# Fitting a minibinder to an Actinomadura DUF7674 protein

A phenylalanine stands out on one helix of our target, the DUF7674 domain-containing protein from Actinomadura. Together with a nearby loop leucine, it offers a greasy foothold amid many charged side chains, most of them acidic.

Here is the target: MQEIGDVDALKERLWHEFPEARAGIEELERREREFFLEYGEALFVGVYDYISEIFWWEVFEPALRRGDDGLIDRCARFVEVLLGSSSELIREAVDIRVVSHLERWPVVLGFAGPRLHAKLVP

And here is the 80-residue starting binder: MSLEEAAELAERIHEEAEREAERGAEELRRHGRKPPRFYLYEQIYDQYDDFLYWVRRGDPSKIQRKVDDIVRNYRMAKRA

Here is the predicted structure of the unmutated complex.
């Protein structure tokens, strides 16, 4: 299992694993460029933005709402990778912005790897 | 800065960011786009929820990091 250790690795893995994420990733990159061109300062788009706005709101939550078990399985596996990250920031972000929502979706327990299962059933 | 001072500052910035994020959402609905400074206020709005999360867990270093994030974005929004 390849580890995700920073925002660049996170973005690359989202792009490759989830075609659904590509438009949102491009939009966040466009916001960074637009902000820089207009104000001469970088808009920081980081781990929290990619995990929350892209992964959770554009991929995982919609998969849960429509009952797409194949995509739910892939998303649960992705969460397992993120929970195993060496980056404290990545582990925090997935805990706060994804795992916190999954408590309301009991179907996820059937797809959860050991780290996610431990978070959902303490 | 003390934790109490940090919380008061974060709350004041949050109140402004909430109003500004609402203005940005209205711009998007009416005109199909919003000025880029509103992206910072939206980030602050979300960061305040993270701040409250860490306050409930009682983790001073993470509380301080979120306050620093909020302040950094606020300073940038005021310059932009």
């Amino acid at each position: 299992m390849q580890e995700i250790g920073d925002v660049d690795a996170l973005k690359e893995r989202l792009w490759h694993e989830f075609p659904e994420a590509r438009a949102g990733i491009e939009e966040l990159e466009r916001r960074e460029r637009e902000f820089f061109l207009e104000y001469g300062e970088a808009l920081f788009v980081g781990v929290y933005d990619y995990i929350s706005e892209i992964f959770w709101w554009e991929v995982f939550e919609p998969a849960l709402r429509r009952g797409d078990d194949g995509l739910i399985d892939r998303c649960a596996r992705f969460v397992e990778v993120l929970l195993g990250s060496s980056s404290e920031l990545i582990r925090e972000a997935v805990d706060i912005r994804v795992v916190s929502h999954l408590e309301r979706w009991p179907v996820v327990l059937g797809f959860a790897g050991p780290r996610l299962h431990a978070k959902l059933v303490p | 800065m003390s934790l109490e001072e940090a919380a008061e500052l974060a709350e004041r910035i949050h109140e402004e960011a909430e109003r500004e994020a609402e203005r940005g959402a209205e711009e998007l609905r009416r005109h199909g786009r919003k000025p880029p400074r509103f992206y910072l206020y939206e980030q602050i709005y979300d960061q305040y929820d993270d701040f409250l999360y860490w306050v409930r867990r009682g983790d001073p270093s993470k509380i301080q990091r979120k306050v620093d994030d909020i302040v950094r974005n606020y300073r940038m929004a005021k310059r932009a």

Every structure and outcome I'll describe is a computed prediction, untested by experiment. Each variant was built on the best design so far, which I'll call the parent sequence.

## Glu42 to Arg, Arg65 to Asn

Let's talk about Glu42 to Arg with Arg65 to Asn. The pair hurt predicted binding, leaving no reliable pose, and was dropped. Binder Arg65 had formed a salt bridge with target Glu92, while Glu42 had grazed target Arg31. An arginine facing Arg31 may have been repelled, but the two effects weren't separated.

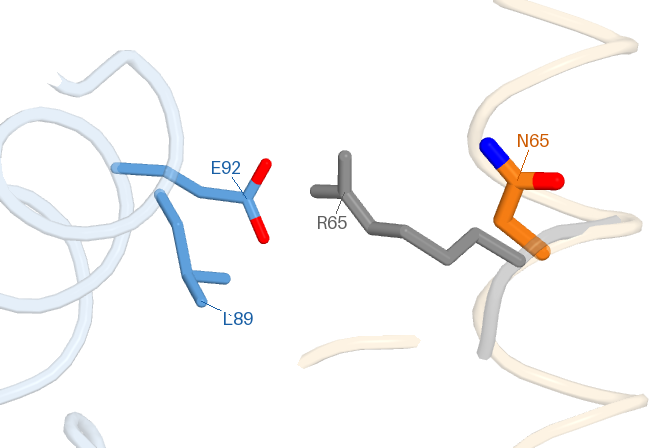
Arg65 to Asn near target Leu89 and Glu92, with the old side chain gray, the new one orange and target residues blue. Here and below, any dashes link polar atoms that lie close in one sampled model; a bond that most other predictions lack is treated as absent in the text.

## Gln43 to Met, Met76 to Arg

Bearing Gln43 to Met and Met76 to Arg, the binder was predicted to bind more strongly, and became the parent sequence. In helix 2, Met43 traded a hydrogen bond to the target's Phe44 backbone for packing against Leu43. In helix 3, Met76 had rested on target Phe35 and Glu41; arginine instead lay against Phe44 and hydrogen-bonded to the Ala42 backbone. Its long, positive side chain plausibly suited this acidic, partly greasy loop, though neither substitution was tested alone.

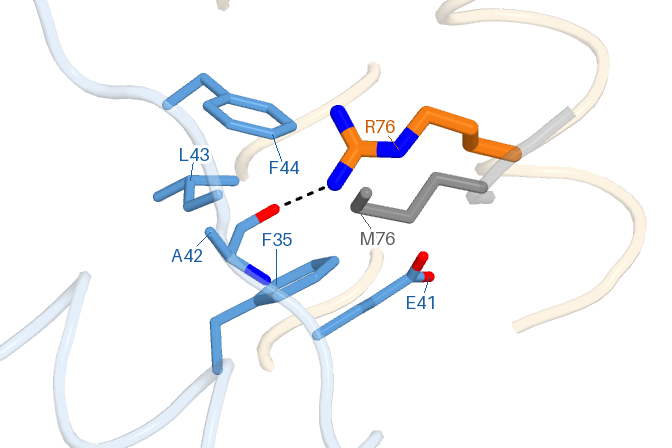
Met76 to Arg among target Phe35, Glu41, Ala42 and Phe44.

## Tyr39 to Lys, Arg76 to Asn, Ala80 to Val

With Tyr39 to Lys, Arg76 to Asn and Ala80 to Val installed, we had a far inferior predicted binder with no dependable pose. The binder's Tyr39, in helix 2, had packed against target Arg31 and Leu43 and hydrogen-bonded to Glu34. Lysine lacks that ring, and asparagine lacks Arg76's reach, so two anchors may have gone together.

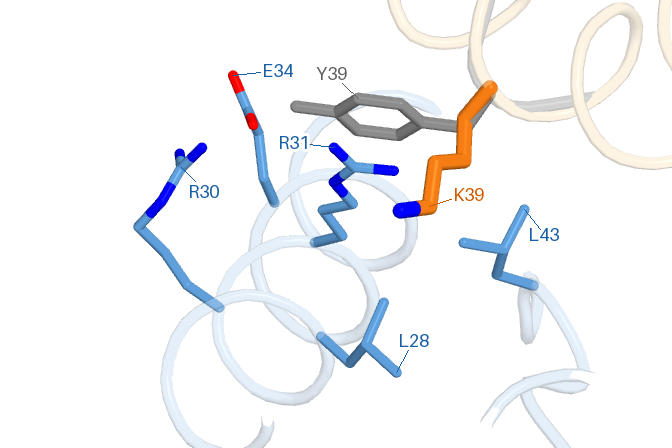
Tyr39 to Lys, laid onto the earlier pose, near target Arg31, Glu34 and Leu43.

## Arg33 to His, Tyr39 to Gln, Trp54 to Tyr

Now consider Arg33 to His, Tyr39 to Gln and Trp54 to Tyr. They badly hurt modelled binding, and the complex became uncertain. Besides removing the Tyr39 ring, they replaced a loop arginine paired with target Glu34 and shrank the aromatic covering target Glu92 and Ile96. Any of these could have mattered.

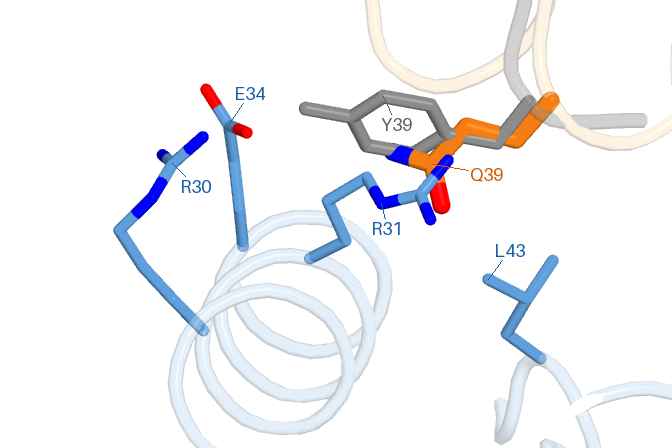
Tyr39 to Gln beside target Arg30, Arg31, Glu34 and Leu43.

## Arg33 to Lys, Tyr39 to Gln, Tyr53 to Arg

Carrying Arg33 to Lys, Tyr39 to Gln and Tyr53 to Arg, the binder was expected to bind far less strongly, and couldn't be placed reliably. Lysine preserved the loop's charge, so I suspect the lost tyrosines. Binder Tyr53 had hydrogen-bonded to target Asp95 and leaned on Ile96.

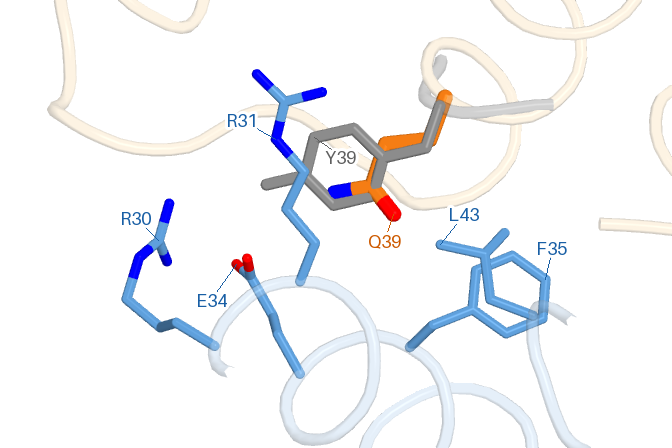
Tyr39 to Gln, overlaid on the earlier pose, near target Arg31, Glu34 and Leu43.

## Leu40 to Lys, Met43 to Phe, Arg76 to Gln

With Leu40 to Lys, Met43 to Phe and Arg76 to Gln in place, the prediction was an inferior binder. Lys40 kept leucine's packing on target Phe35 and Leu43 and added hydrogen bonds to the loop backbone. Phe43 shifted onto target Phe44 and Asp49, and Gln76 bonded to target Glu41 instead of Ala42. Partly burying lysine's charge, or losing arginine, may have outweighed the new bonds.

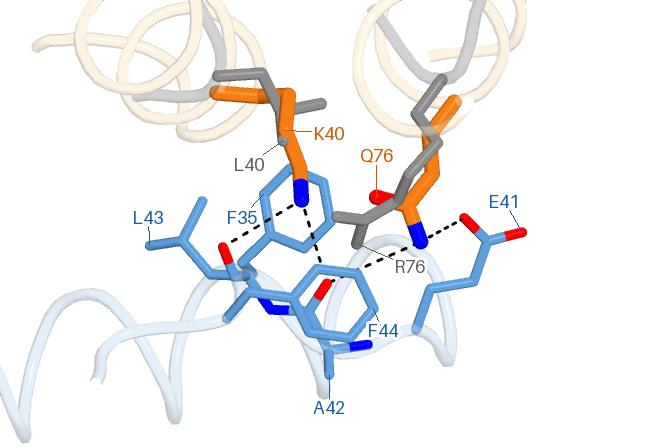
Arg76 to Gln and Leu40 to Lys around target Phe35, Glu41, Ala42 and Leu43.

## Met43 to Asn, Asp50 to Tyr

Let's turn to Met43 to Asn with Asp50 to Tyr. These weakened computed binding. Asn43 only brushed target Leu43, where methionine had packed. Tyr50 still met target Tyr48 and Arg97, but a neutral ring couldn't keep aspartate's salt bridge to Arg97, a possible part of the cost.

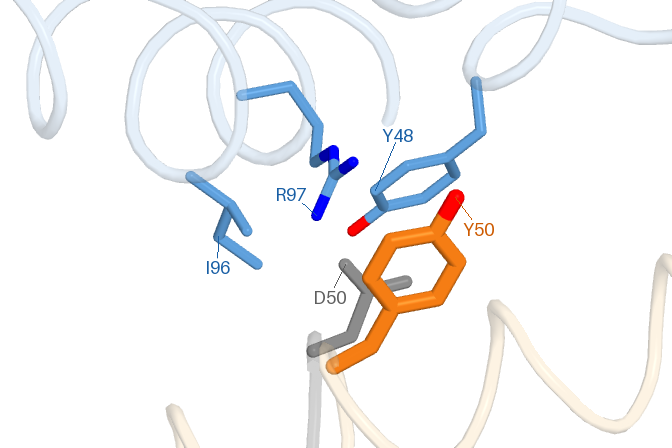
Asp50 to Tyr beside target Tyr48, Ile96 and Arg97.

## Pro36 to Thr, Tyr39 to Trp, Arg65 to Glu

Bearing Pro36 to Thr, Tyr39 to Trp and Arg65 to Glu, the variant had far weaker predicted binding and no trustworthy pose. Binder Pro36 had nestled among target Glu34, Phe35, Glu38 and the target's own Tyr39. Threonine may have fitted there poorly, or tryptophan may have been too bulky a replacement for tyrosine.

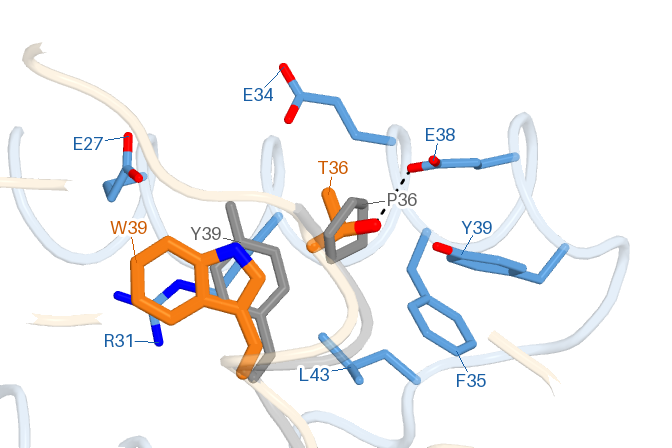
Pro36 to Thr and Tyr39 to Trp against target Arg31, Glu34, Phe35 and Tyr39.

## Arg33 to Phe, Gln47 to Leu, Tyr53 to Arg

With Arg33 to Phe, Gln47 to Leu and Tyr53 to Arg installed, the binder was modelled as far inferior, its placement uncertain. Gln47 had scarcely reached target Arg97, so the likelier losses were Arg33's salt bridge to target Glu34 and Tyr53's hold on target Asp95 and Ile96.

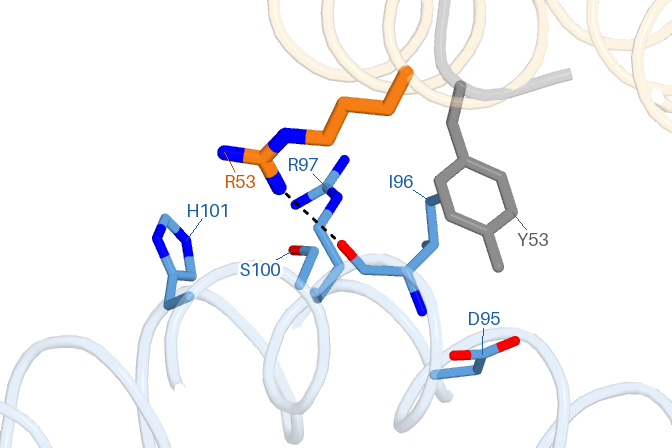
Tyr53 to Arg near target Asp95, Ile96 and Arg97.

## Pro36 to Trp, Lys62 to Thr, Arg76 to Trp

Take Pro36 to Trp, Lys62 to Thr and Arg76 to Trp. Predicted binding suffered greatly, and no credible complex emerged. Large rings may have crowded the proline's niche and the target loop, while threonine couldn't reproduce Lys62's salt bridges to target Glu88 and Glu92.

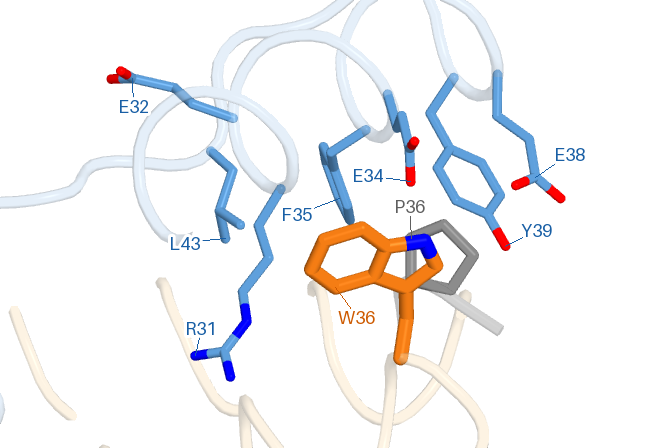
Pro36 to Trp among target Glu34, Phe35, Glu38 and Tyr39.

## Glu27 to Leu, Ala80 to His

Bearing Glu27 to Leu and Ala80 to His, the binder was computed to bind more strongly, and both were carried forward. Position 27, in helix 1, made no steady target contact either way. The terminal Ala80 had touched target Tyr39; histidine kept that contact and added packing and a hydrogen bond with Glu41. That extra reach offers a plausible explanation, though Leu27 may have contributed indirectly.

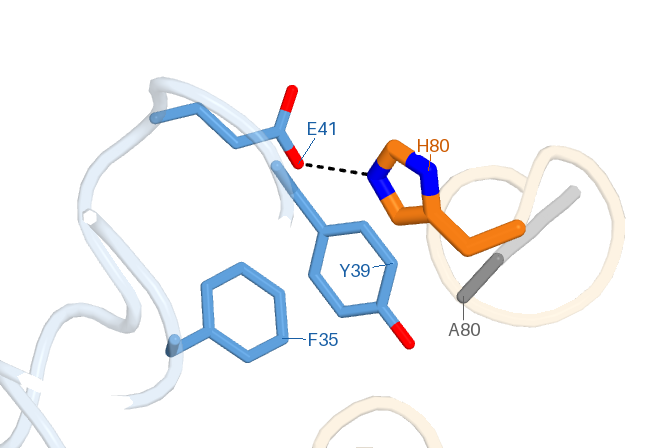
Ala80 to His beside target Phe35, Tyr39 and Glu41.

## Leu28 to Arg, Tyr45 to Ile, Asp46 to Pro

With Leu28 to Arg, Tyr45 to Ile and Asp46 to Pro installed, we had a superior predicted binder and a new parent sequence. Binder Asp46 had sat close to target Asp49 and Glu53; proline removed that like charge and packed against Arg97. Position 45 made no lasting contact, and Arg28 approached the similarly charged target Arg30. Relief of acidic repulsion may explain the gain, but the three weren't separated.

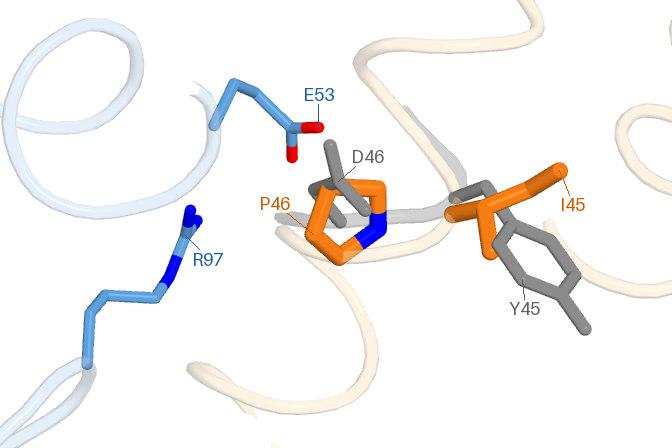
Asp46 to Pro and Tyr45 to Ile, with target Glu53 and Arg97.

## Arg37 to Tyr, Met43 to Gln

Let's talk about Arg37 to Tyr with Met43 to Gln. They left predicted binding about the same, so the parent sequence stayed. Binder position 37 kept its packing and backbone hydrogen bond with target Tyr39, a bond that needs no particular side chain. Gln43 exchanged packing on target Leu43 for its original bond to Phe44, apparently an even trade.

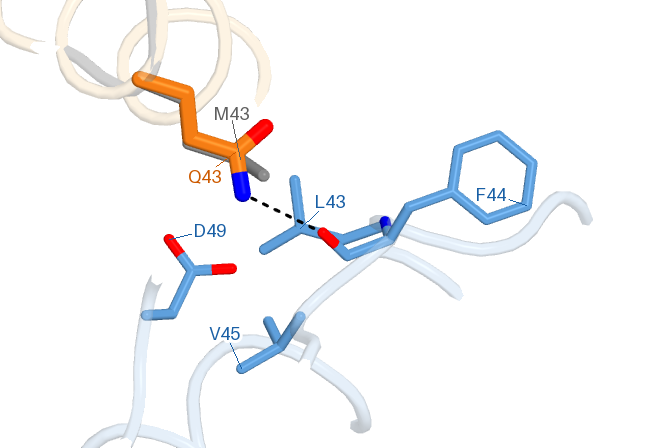
Met43 to Gln near target Leu43, Phe44 and Asp49.

## Met43 to Gln, Arg65 to Glu

Carrying Met43 to Gln and Arg65 to Glu, the binder showed essentially unchanged modelled strength, and neither was kept. Gln43 made the same trade again. Glu65 turned a salt bridge with target Glu92 into a meeting of like charges, suggesting that bridge was dispensable, although a new hydrogen bond from binder Lys66 to target Tyr48 may have compensated.

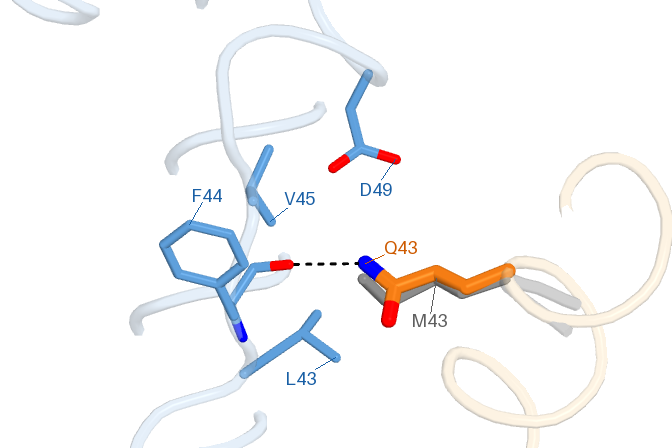
Met43 to Gln alongside target Leu43, Phe44, Val45 and Asp49.

## Arg33 to Glu, Pro36 to Ile, Tyr39 to His

With Arg33 to Glu, Pro36 to Ile and Tyr39 to His in place, the prediction was a far inferior binder without a settled pose. All three original residues had touched target Glu34. Facing it with an acid while reshaping the neighbouring packing probably disrupted the whole patch.

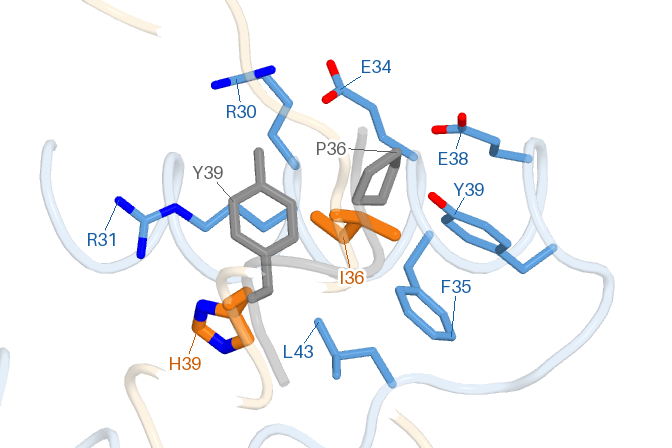
Pro36 to Ile and Tyr39 to His around target Arg30, Glu34, Phe35 and Leu43.

## Arg37 to Tyr, Arg65 to Glu

Consider Arg37 to Tyr with Arg65 to Glu. Computed binding hardly changed, and the parent sequence stood. Tyr37 preserved the backbone bond to target Tyr39, and Glu65 again faced target Glu92. Both binder positions looked tolerant.

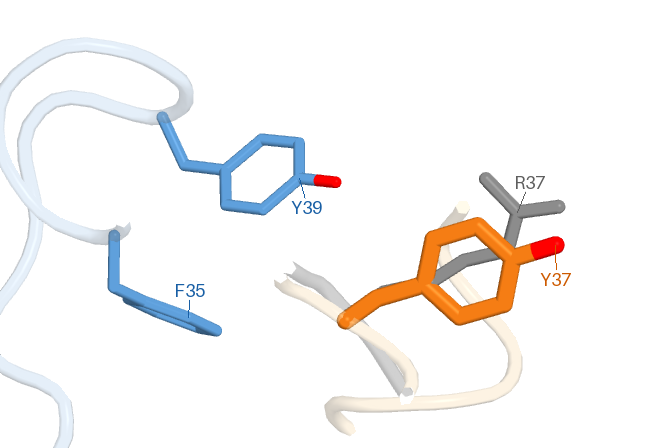
Arg37 to Tyr beside target Phe35 and Tyr39.

## Lys34 to Glu, Lys62 to Glu

Bearing Lys34 to Glu and Lys62 to Glu, the binder was predicted to bind far less strongly, with no convincing pose. Its loop Lys34 had only skimmed target Glu34, whereas Lys62 had bridged target Glu88 and Glu92. Both reversals invited repulsion, and I suspect position 62 mattered more.

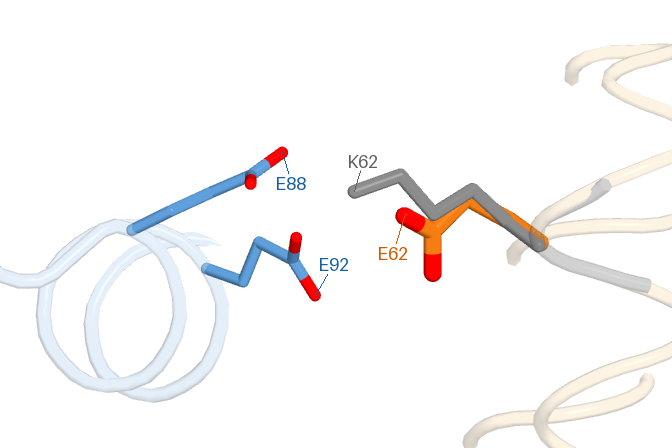
Lys62 to Glu, laid onto the earlier pose, facing target Glu88 and Glu92.

## Tyr39 to Glu, Arg76 to Glu

With Tyr39 to Glu and Arg76 to Glu installed, the modelled binder was far inferior and couldn't be positioned with confidence. In this parent sequence, binder Tyr39 hydrogen-bonded to target Arg30 and Glu34, and Arg76 formed a salt bridge with target Glu41. Glutamates likely sacrificed packing while setting acid against acid.

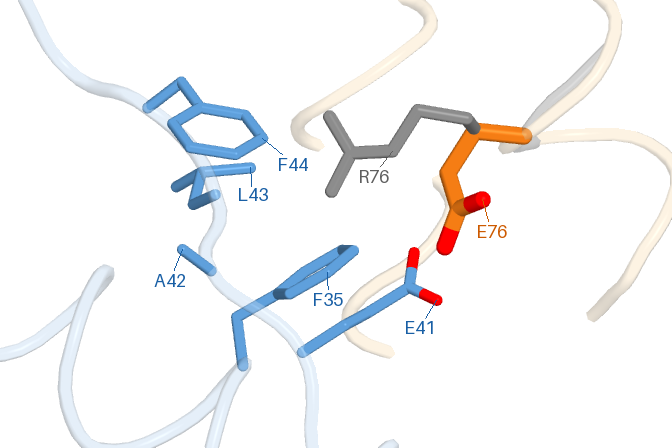
Arg76 to Glu, overlaid on the earlier pose, near target Phe35, Glu41 and Phe44.

## Pro36 to Lys, Arg65 to Glu

Let's look at Pro36 to Lys with Arg65 to Glu. They severely hurt predicted binding, leaving the pose unresolved. Because Glu65 had been tolerated twice, the evidence pointed to position 36. A long, charged lysine presumably couldn't mimic proline's compact fit against target Phe35 and Tyr39, despite the acids nearby.

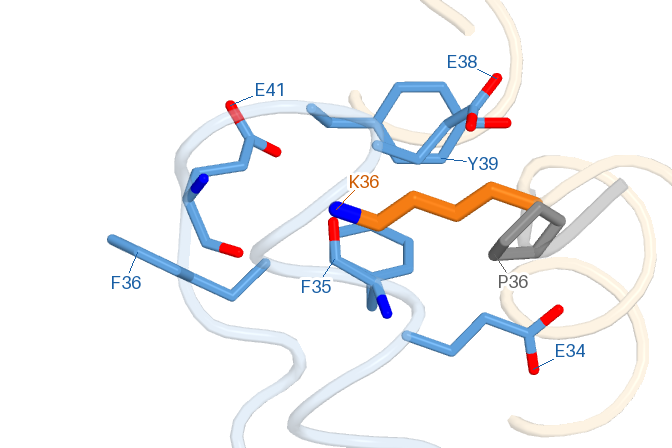
Pro36 to Lys, laid onto the earlier pose, among target Glu34, Phe35, Glu38 and Tyr39.

## What this target wants

The best design combined Glu27 to Leu, Leu28 to Arg, Gln43 to Met, Tyr45 to Ile, Asp46 to Pro, Met76 to Arg and Ala80 to His. It was predicted to bind far better than the start, with a confidently modelled interface.

Here is its sequence: MSLEEAAELAERIHEEAEREAERGAELRRRHGRKPPRFYLYEMIIPQYDDFLYWVRRGDPSKIQRKVDDIVRNYRRAKRH

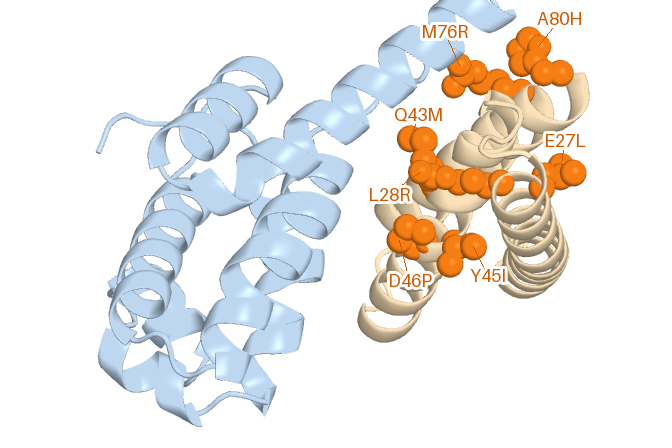
The final complex, with the target pale blue, the binder pale orange and side chains that differ from the start as orange spheres.

The predictions favored a compact Pro36, a Tyr39 offering both ring and hydroxyl, and a nonpolar Leu40, gathered around the target's Phe35 and Leu43. Further along the binder, they favored keeping aromatic Tyr53 and Trp54 over target Ile96, and Asp50 opposite target Arg97.

Around that packing, they favored partners for the target's acids: binder Arg33 for Glu34, Lys62 for Glu88 and Glu92, and Arg76 and His80 for Glu41, with an uncharged residue at binder position 46. Binder positions 37, 43 and 65 allowed some latitude.

Since substitutions always came in groups, these individual roles remain inferences. Still, the predictions argued consistently against replacing the binder's Pro36 or Tyr39, and against placing acids at its positions 33, 62 or 76.